# Designing a minibinder against an archaeal HTH crp-type protein

The target is an HTH crp-type domain-containing protein from a Thermoprotei archaeon.

Target sequence: MISKDHVVVTIDLHKLGRRLIDSDKVFIRVHELSYELGVSINAAGRILSALERLGYLIKWSRGLYIIRRRTLLNSNLLKNK

Starting binder: QSNTYTISSIVEDKKGATVTVILPSGKIVKIHRGKVYLVENGEETELPATETITEDGNTINLTKAFEVEEEEQ

Structure prediction before any mutation:
């Protein structure tokens, strides 16, 4: 008998982006995110592109993103802007 | 007949993340670096899987669909 099963990984982009900003990392690579989250390279690329769109990252080169500094993202006391 | 396992908001600081799922039958499925494996008797066998990526503005959902041969309950 064959069972069809699904695993759904749900990524909260704002939570992930803030986690990256709060880390000691300056850069993040697609392969690095793929390894850390246990997701495919394609999925990691989609996640990083989405984080760039939301303002957490800046694409530096293919497969490599700069993590924006918290002070650049929130130059004042503003939260989550 | 069909089981869905949800892992939300993976912000672990670490480390070669491997998702391990125990099916109702007791069989173990491992997801590592986007590939799905059936773990039996200390052996890992890659299962064919379909990946669907959807985005909802603030959320990305990664769905891995796979089939496992199980004994009838």
């Amino acid at each position: 008998m064959i069972s069809k099963d699904h695993v759904v990984v749900t990524i909260d982009l704002h939570k992930l982006g803030r986690r990256l900003i709060d880390s000691d990392k300056v850069f993040i690579r697609v392969h690095e995110l793929s390894y850390e989250l246990g997701v495919s390279i394609n999925a990691a690329g989609r996640i990083l592109s989405a984080l760039e769109r939301l303002g957490y990252l800046i694409k530096w080169s293919r497969g490599l993103y700069i993590i924006r500094r918290r002070t650049l993202l929130n130059s004042n006391l503003l939260k989550n802007k | 007949q069909s089981n869905t396992y949800t892992i939300s908001s993976i912000v672990e600081d670490k480390k070669g993340a491997t998702v391990t799922v125990i099916l109702p039958s007791g069989k173990i499925v491992k997801i590592h670096r986007g590939k799905v494996y059936l773990v039996e008797n200390g052996e890992e066998t890659e299962l064919p899987a379909t990946e669907t990526i959807t985005e909802d503005g603030n959320t990305i959902n990664l769905t891995k669909a796979f089939e496992v041969e199980e004994e009838e309950q």

All structures and binding effects described here are computed predictions, not measurements.

## Round 1

Problem: How does T4L/I31F/N61K affect the starting binder?

Solution: It is a far poorer predicted binder, so the start stays. Leu4 loses threonine's contact with target His6, and Lys61 loses asparagine's hydrogen bond to target Thr10, while Phe31 still meets target Val7. The binder's first strand also loses backbone bonds to target His6. Weakened strand pairing may be responsible, but no mutation is isolated.

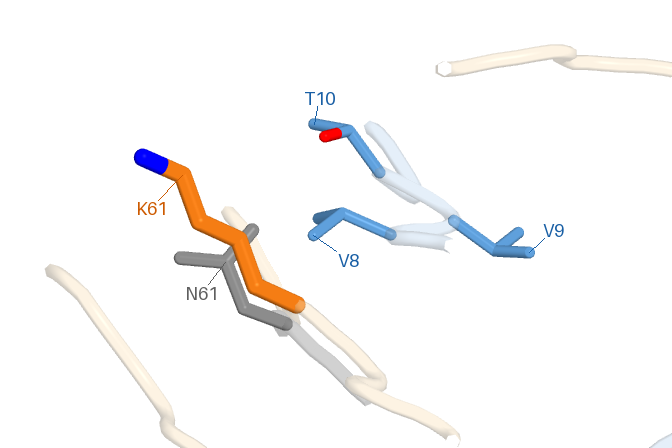
N61K beside target Val8, Val9 and Thr10, with the old side chain gray, the new one orange and target residues blue. Dashes in these pictures mark polar contacts in a single prediction; the description keeps to bonds found in a majority of the models.

## Round 2

Problem: What does R33H, in a binder loop, do to the starting design?

Solution: The variant scores far below the start and is dropped. Arg33 lies against target Tyr35, whereas with histidine the complex cannot be placed reliably. The shorter, rigid side chain may fit poorly, though one contact hardly explains so large an effect.

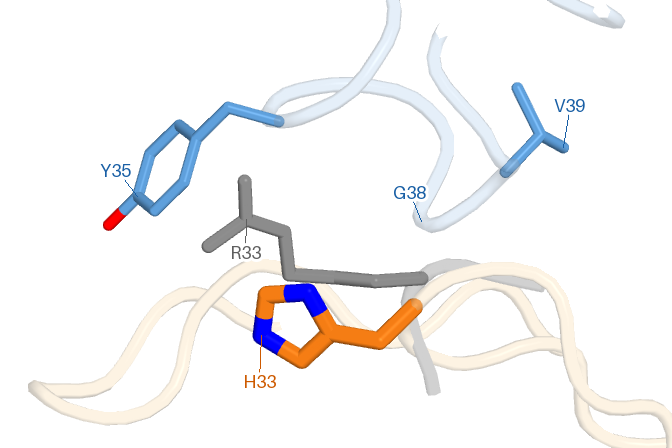
R33H with target Tyr35, Gly38 and Val39.

## Round 3

Problem: How does K64F, in the binder's last strand, compare with the start?

Solution: It is predicted to bind more tightly and becomes the best design so far. Phe64 keeps lysine's backbone bond to target Val7 and adds contact with target Val9. An aromatic ring probably suits these nonpolar valines better than a charged chain. Elsewhere, binder Glu12 gains a salt bridge to target Arg19.

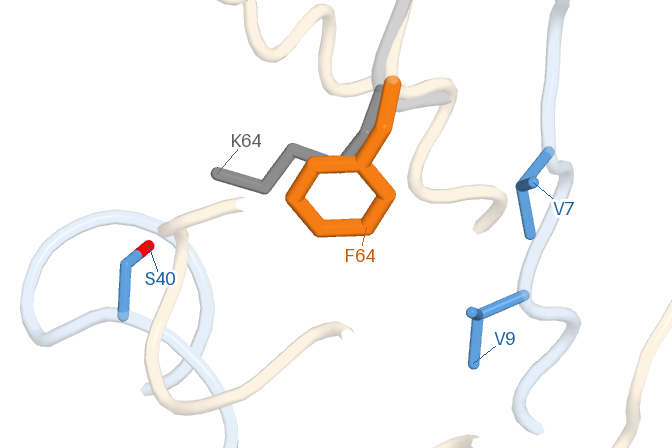
K64F with target Val7, Val9 and Ser40.

## Round 4

Problem: What happens when the K64F design takes Y5E in its first strand?

Solution: Predicted binding is about the same, and Tyr5 stays. The tyrosine pairs its backbone with target His6 and Val8 and touches target Val7, while glutamate makes no lasting contact. New contacts, from binder Leu23 to target Asp5 and binder Phe66 to target His6, may compensate.

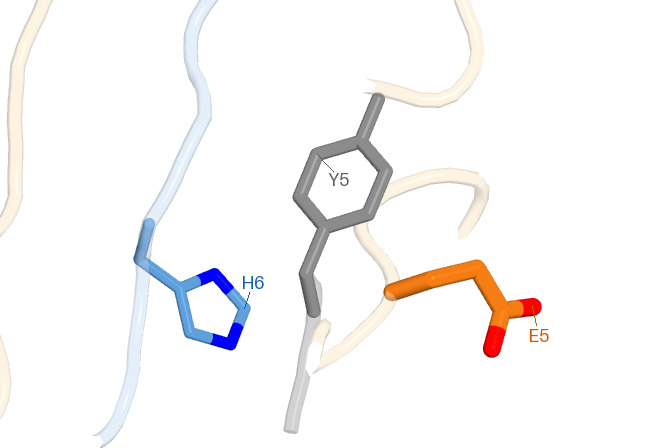
Y5E near target His6, with the old binder overlaid on the new pose.

## Round 5

Problem: How does R33Q/T63S/A65F compare with the K64F design?

Solution: It scores about level and is not kept. Gln33 preserves the backbone bond to target Gly38, trading contact with target Tyr35 for Val39. Ser63 leaves target Val8 but hydrogen-bonds to target His6, which Phe65 also rests against. The gains and losses may cancel.

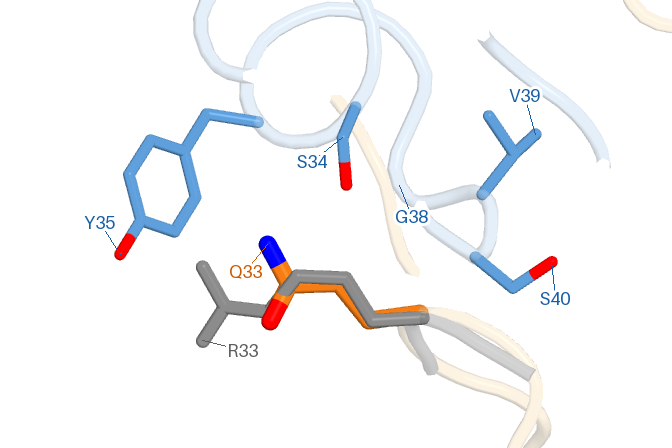
R33Q with target Ser34, Tyr35, Gly38, Val39 and Ser40.

## Round 6

Problem: What does T4K/V11T/I53M/F66Y do to the K64F design?

Solution: This combination is predicted to bind far more weakly and is discarded. Beforehand, binder Thr4 meets target His6, Ile53 meets target Asn42, Ala43 and Arg46, and Phe66 covers target Asp5 and Val7, while Val11 has no stable partner. The variant has no reliable modelled position, so contacts cannot identify the cause.

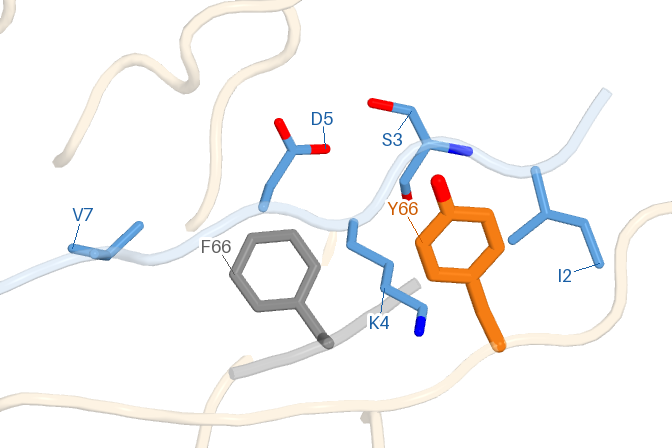
F66Y near target Ile2, Ser3, Lys4, Asp5 and Val7, with the variant overlaid on the earlier pose.

## Round 7

Problem: How does the K64F design respond to N58R/V68L/E70S?

Solution: Predicted binding hardly changes, so K64F remains the best design so far. Arg58 loses asparagine's hydrogen bond to target His14, while Ser70 removes a negative charge near target Asp5, perhaps an offsetting benefit. Binder positions 58, 68 and 70 keep their backbone bonds to target Leu13, Ser3 and Met1, respectively.

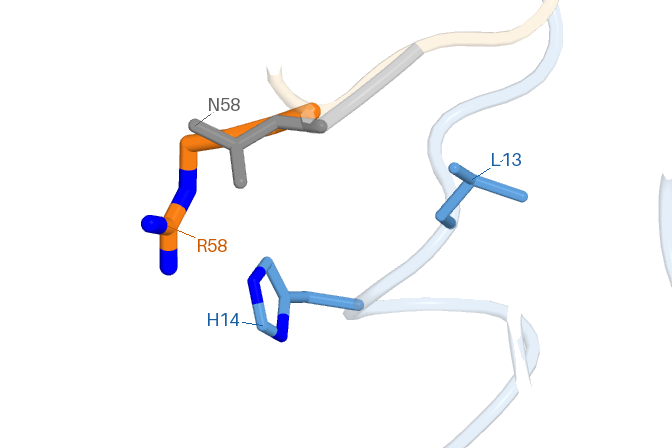
N58R with target Leu13 and His14.

## Round 8

Problem: How does the K64F design fare with T6L/I10W/I31W/E51W?

Solution: It scores far below its parent and is set aside. Leu6 settles against target Val8, and Trp10 reaches target Val9, Ile11, Leu16 and Leu37, where isoleucine had little contact. Trp31 shifts from target Val7 to Val9, and Trp51 loses glutamate's hydrogen bond to target Ser40. Backbone bonds to target Lys4 vanish too, suggesting that the combined bulk disturbs strand pairing.

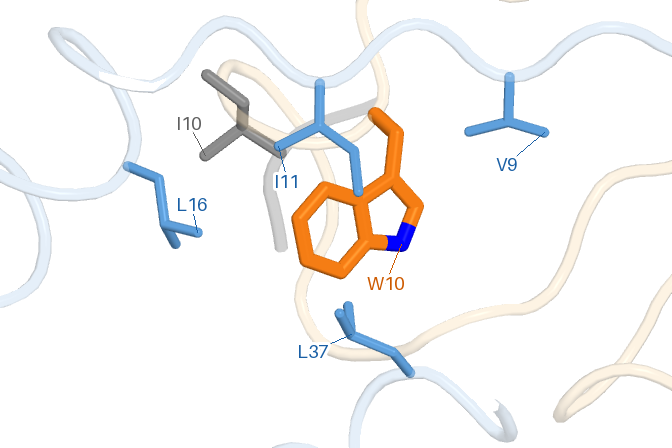
I10W with target Val9, Ile11, Leu16 and Leu37, the old binder overlaid on the new pose.

## Round 9

Problem: What does S8K/V11E/F64Y/A65S do to the K64F design?

Solution: The result is a better predicted binder, and all four mutations carry forward. Unlike the unengaged valine, Glu11 lies against target Asp12, Lys15 and Leu16 and hydrogen-bonds to the Asp12 backbone. Nearby Lys15 may offset repulsion from that aspartate. Ser65 adds a hydrogen bond to target His6, Tyr64 keeps phenylalanine's contacts, and Lys8, like serine, only grazes target Thr10. Individual contributions cannot be separated.

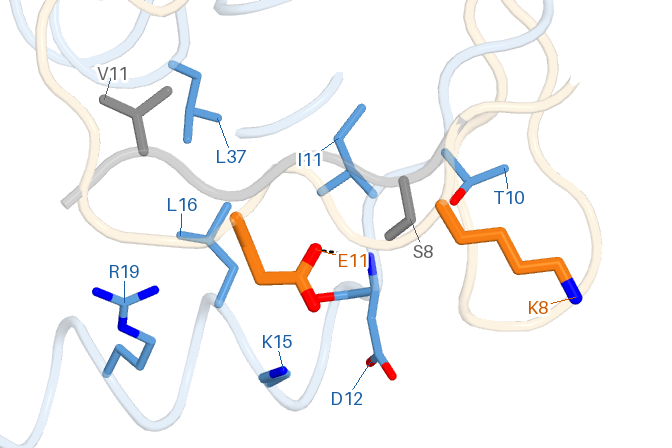
V11E and S8K with target Thr10, Asp12, Lys15, Leu16 and Arg19, the old binder overlaid on the new pose.

## Round 10

Problem: How does R33K affect the round 9 design?

Solution: The two score about equally, and Arg33 stays. Lysine loses contact with target Val39 but still meets target Tyr35 and bonds to the Gly38 backbone. Another long, flexible, positive side chain apparently serves as well.

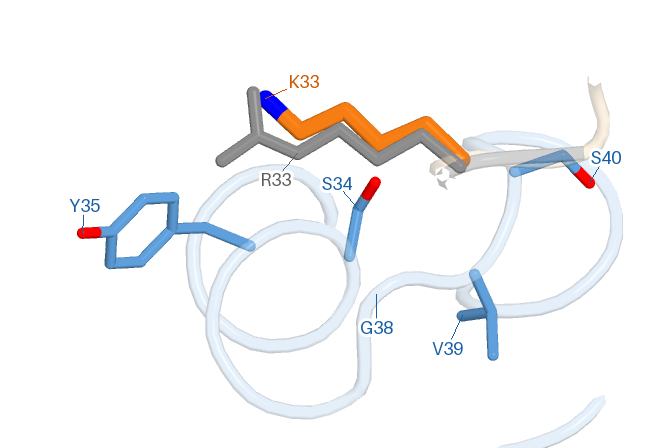
R33K with target Ser34, Tyr35, Gly38, Val39 and Ser40.

## Round 11

Problem: What about I7V/K14E/R33K on the round 9 design?

Solution: This variant is predicted to bind more weakly and is dropped. Val7 in the binder loses isoleucine's contact with target Val9 and its backbone bond to target Thr10. Glu14 replaces a lysine that skims target Glu36, possibly introducing repulsion. Lys33 still meets target Tyr35, and its neutrality in round 10 points toward the other mutations or the combination.

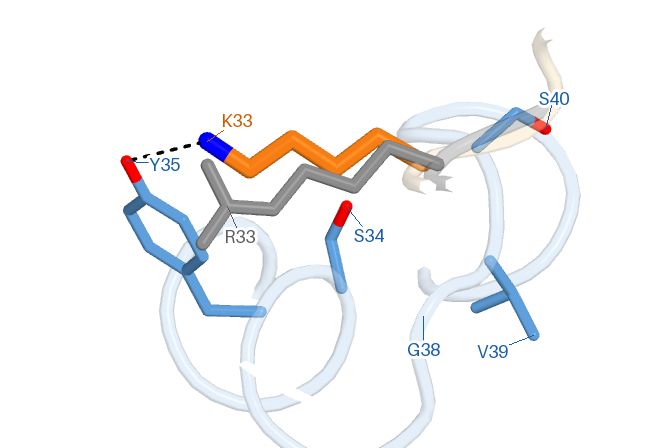
R33K beside target Ser34, Tyr35, Gly38, Val39 and Ser40.

## Round 12

Problem: How does Q1P/D13R/E72D compare with the round 9 design?

Solution: It scores above that design and becomes the best design so far. Pro1 keeps the backbone bond to target Lys4 and adds contact with target Met1, from which the shorter Asp72 retreats. Arg13 has no steady partner, but replaces an aspartate that grazes target Arg19. Binder Val19 also reaches target Val9. These small changes do not clearly explain the gain.

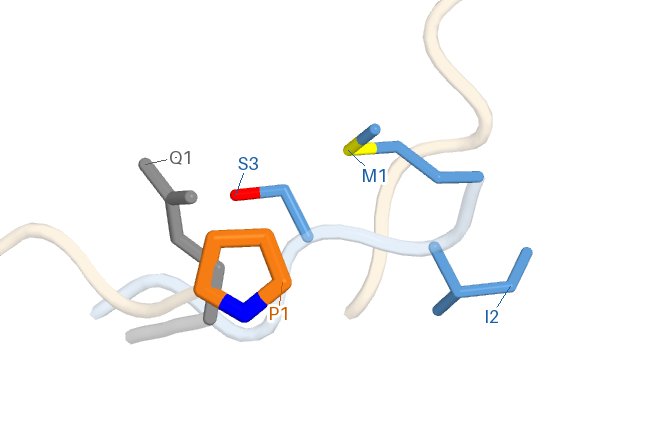
Q1P with target Met1, Ile2 and Ser3.

## Round 13

Problem: What does N3D/I7H/I31L/Y64F do to the round 12 design?

Solution: It yields a poorer predicted binder and is not kept. Asp3 loses asparagine's bonds to target Asp5 and His6, and His7 loses isoleucine's backbone bonds to target Val8 and Thr10. Binder Thr4 and Thr6 now pair with the target, suggesting that the first strand slips out of register. Leu31 and Phe64 preserve the contacts with target Val7 and Val9.

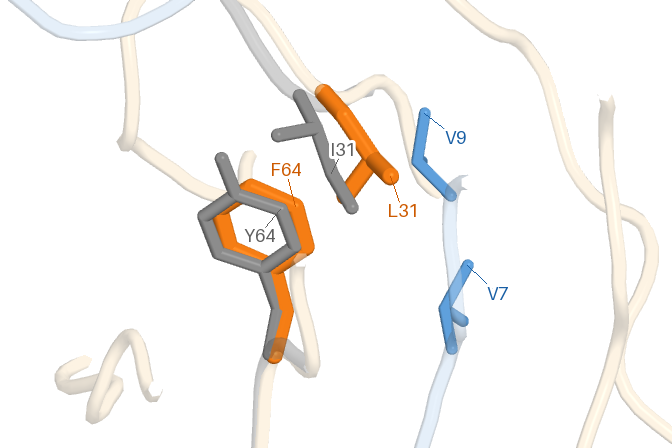
Y64F and I31L with target Val7 and Val9.

## Round 14

Problem: How does the round 12 design respond to E12N/R33L/T63S?

Solution: The variant scores below it and is discarded. Asn12 gives up glutamate's salt bridge to target Lys15. Leu33 holds target Gly38 but loses Tyr35 and Val39, and Ser63 only brushes target Val8, which threonine lies against. Any of these losses could contribute, although T63S is tolerated in the round 5 combination.

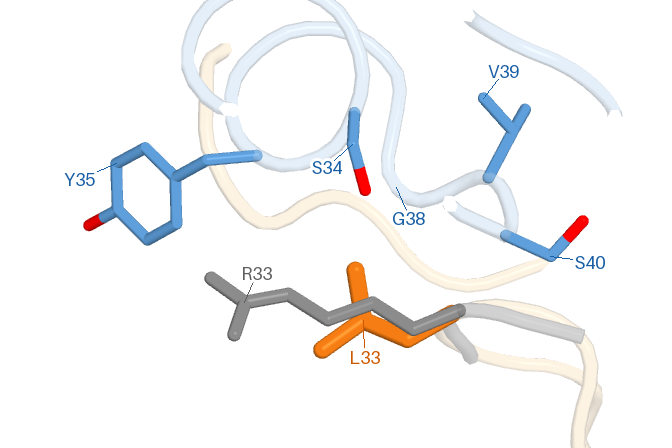
R33L with target Ser34, Tyr35, Gly38, Val39 and Ser40.

## Round 15

Problem: How does E55R/L62P/Y64F/S65P affect the round 12 design?

Solution: Predicted binding is far weaker, so the parent stays. Arg55 forfeits salt bridges to target Arg46 and Arg53. Pro62 loses leucine's backbone bond to target Val9 and its contacts with target Ile11, Val39 and Ala43. Phe64 and Pro65 disengage, and the binder shifts. Proline lacks the backbone NH used in strand pairing, making these prolines plausible causes alongside the charge reversal.

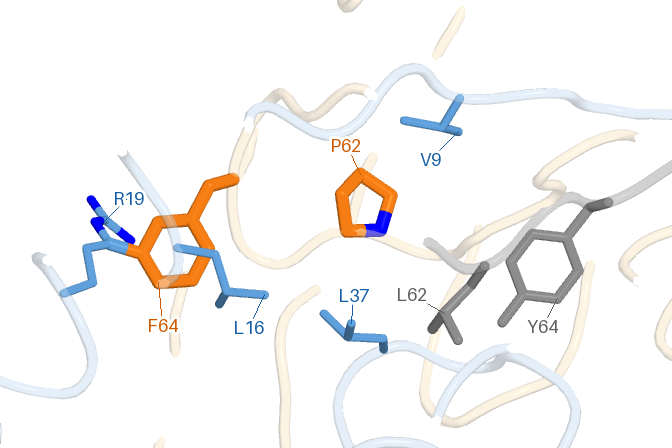
L62P and Y64F with target Val9, Leu16, Arg19 and Leu37, the old binder overlaid on the new pose.

## Round 16

Problem: How does the round 12 design fare with S9N/E11V/F66M/D72G?

Solution: It becomes a far poorer predicted binder, and the mutations are dropped. Binder Val11 meets target Leu16 and Arg19 but loses glutamate's contacts with target Asp12 and Lys15. Asn9 bonds less extensively than serine to target Thr10. Met66 keeps phenylalanine's partners, and Gly72 loses a marginal contact with target Met1. The polar losses may matter, but do not clearly account for a drop this large.

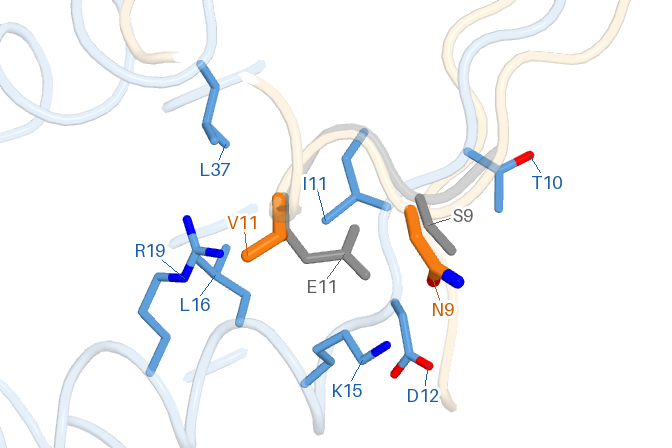
E11V and S9N with target Thr10, Ile11, Asp12, Lys15, Leu16, Arg19 and Leu37.

## What this target wants

The round 12 design is the best overall, a far better predicted binder than the start, with a confidently modelled interface. It carries Q1P/S8K/V11E/D13R/K64Y/A65S/E72D.

Final binder: PSNTYTIKSIEERKKGATVTVILPSGKIVKIHRGKVYLVENGEETELPATETITEDGNTINLTYSFEVEEEDQ

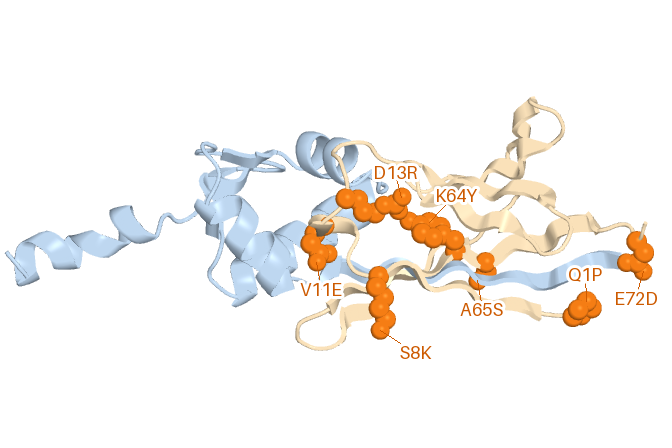
The final complex, with the target pale blue, the binder pale orange and side chains that differ from the start as orange spheres.

The predictions favor a binder whose first and last strands pair with the target's N-terminal strand. An aromatic residue at binder position 64, against target Val9, is the only improvement traced to a single mutation. Nonpolar binder residues Ile31, Ile53, Ile60, Leu62 and Phe66 cover neighboring strand and helix surfaces, though none is tested alone.

Around that core, the favored design places Glu11 and Glu12 near target Lys15, Glu55 against target Arg46 and Arg53, and Ser65 beside target His6. Binder position 33 suits a long, flexible, polar side chain: arginine, lysine or possibly glutamine.

The predictions disfavor histidine at binder position 33. Less certainly, because the mutations come in groups, they argue against prolines within the last strand, replacing Ile7, removing the acidic partners of the target's basic residues, and adding several bulky side chains at once.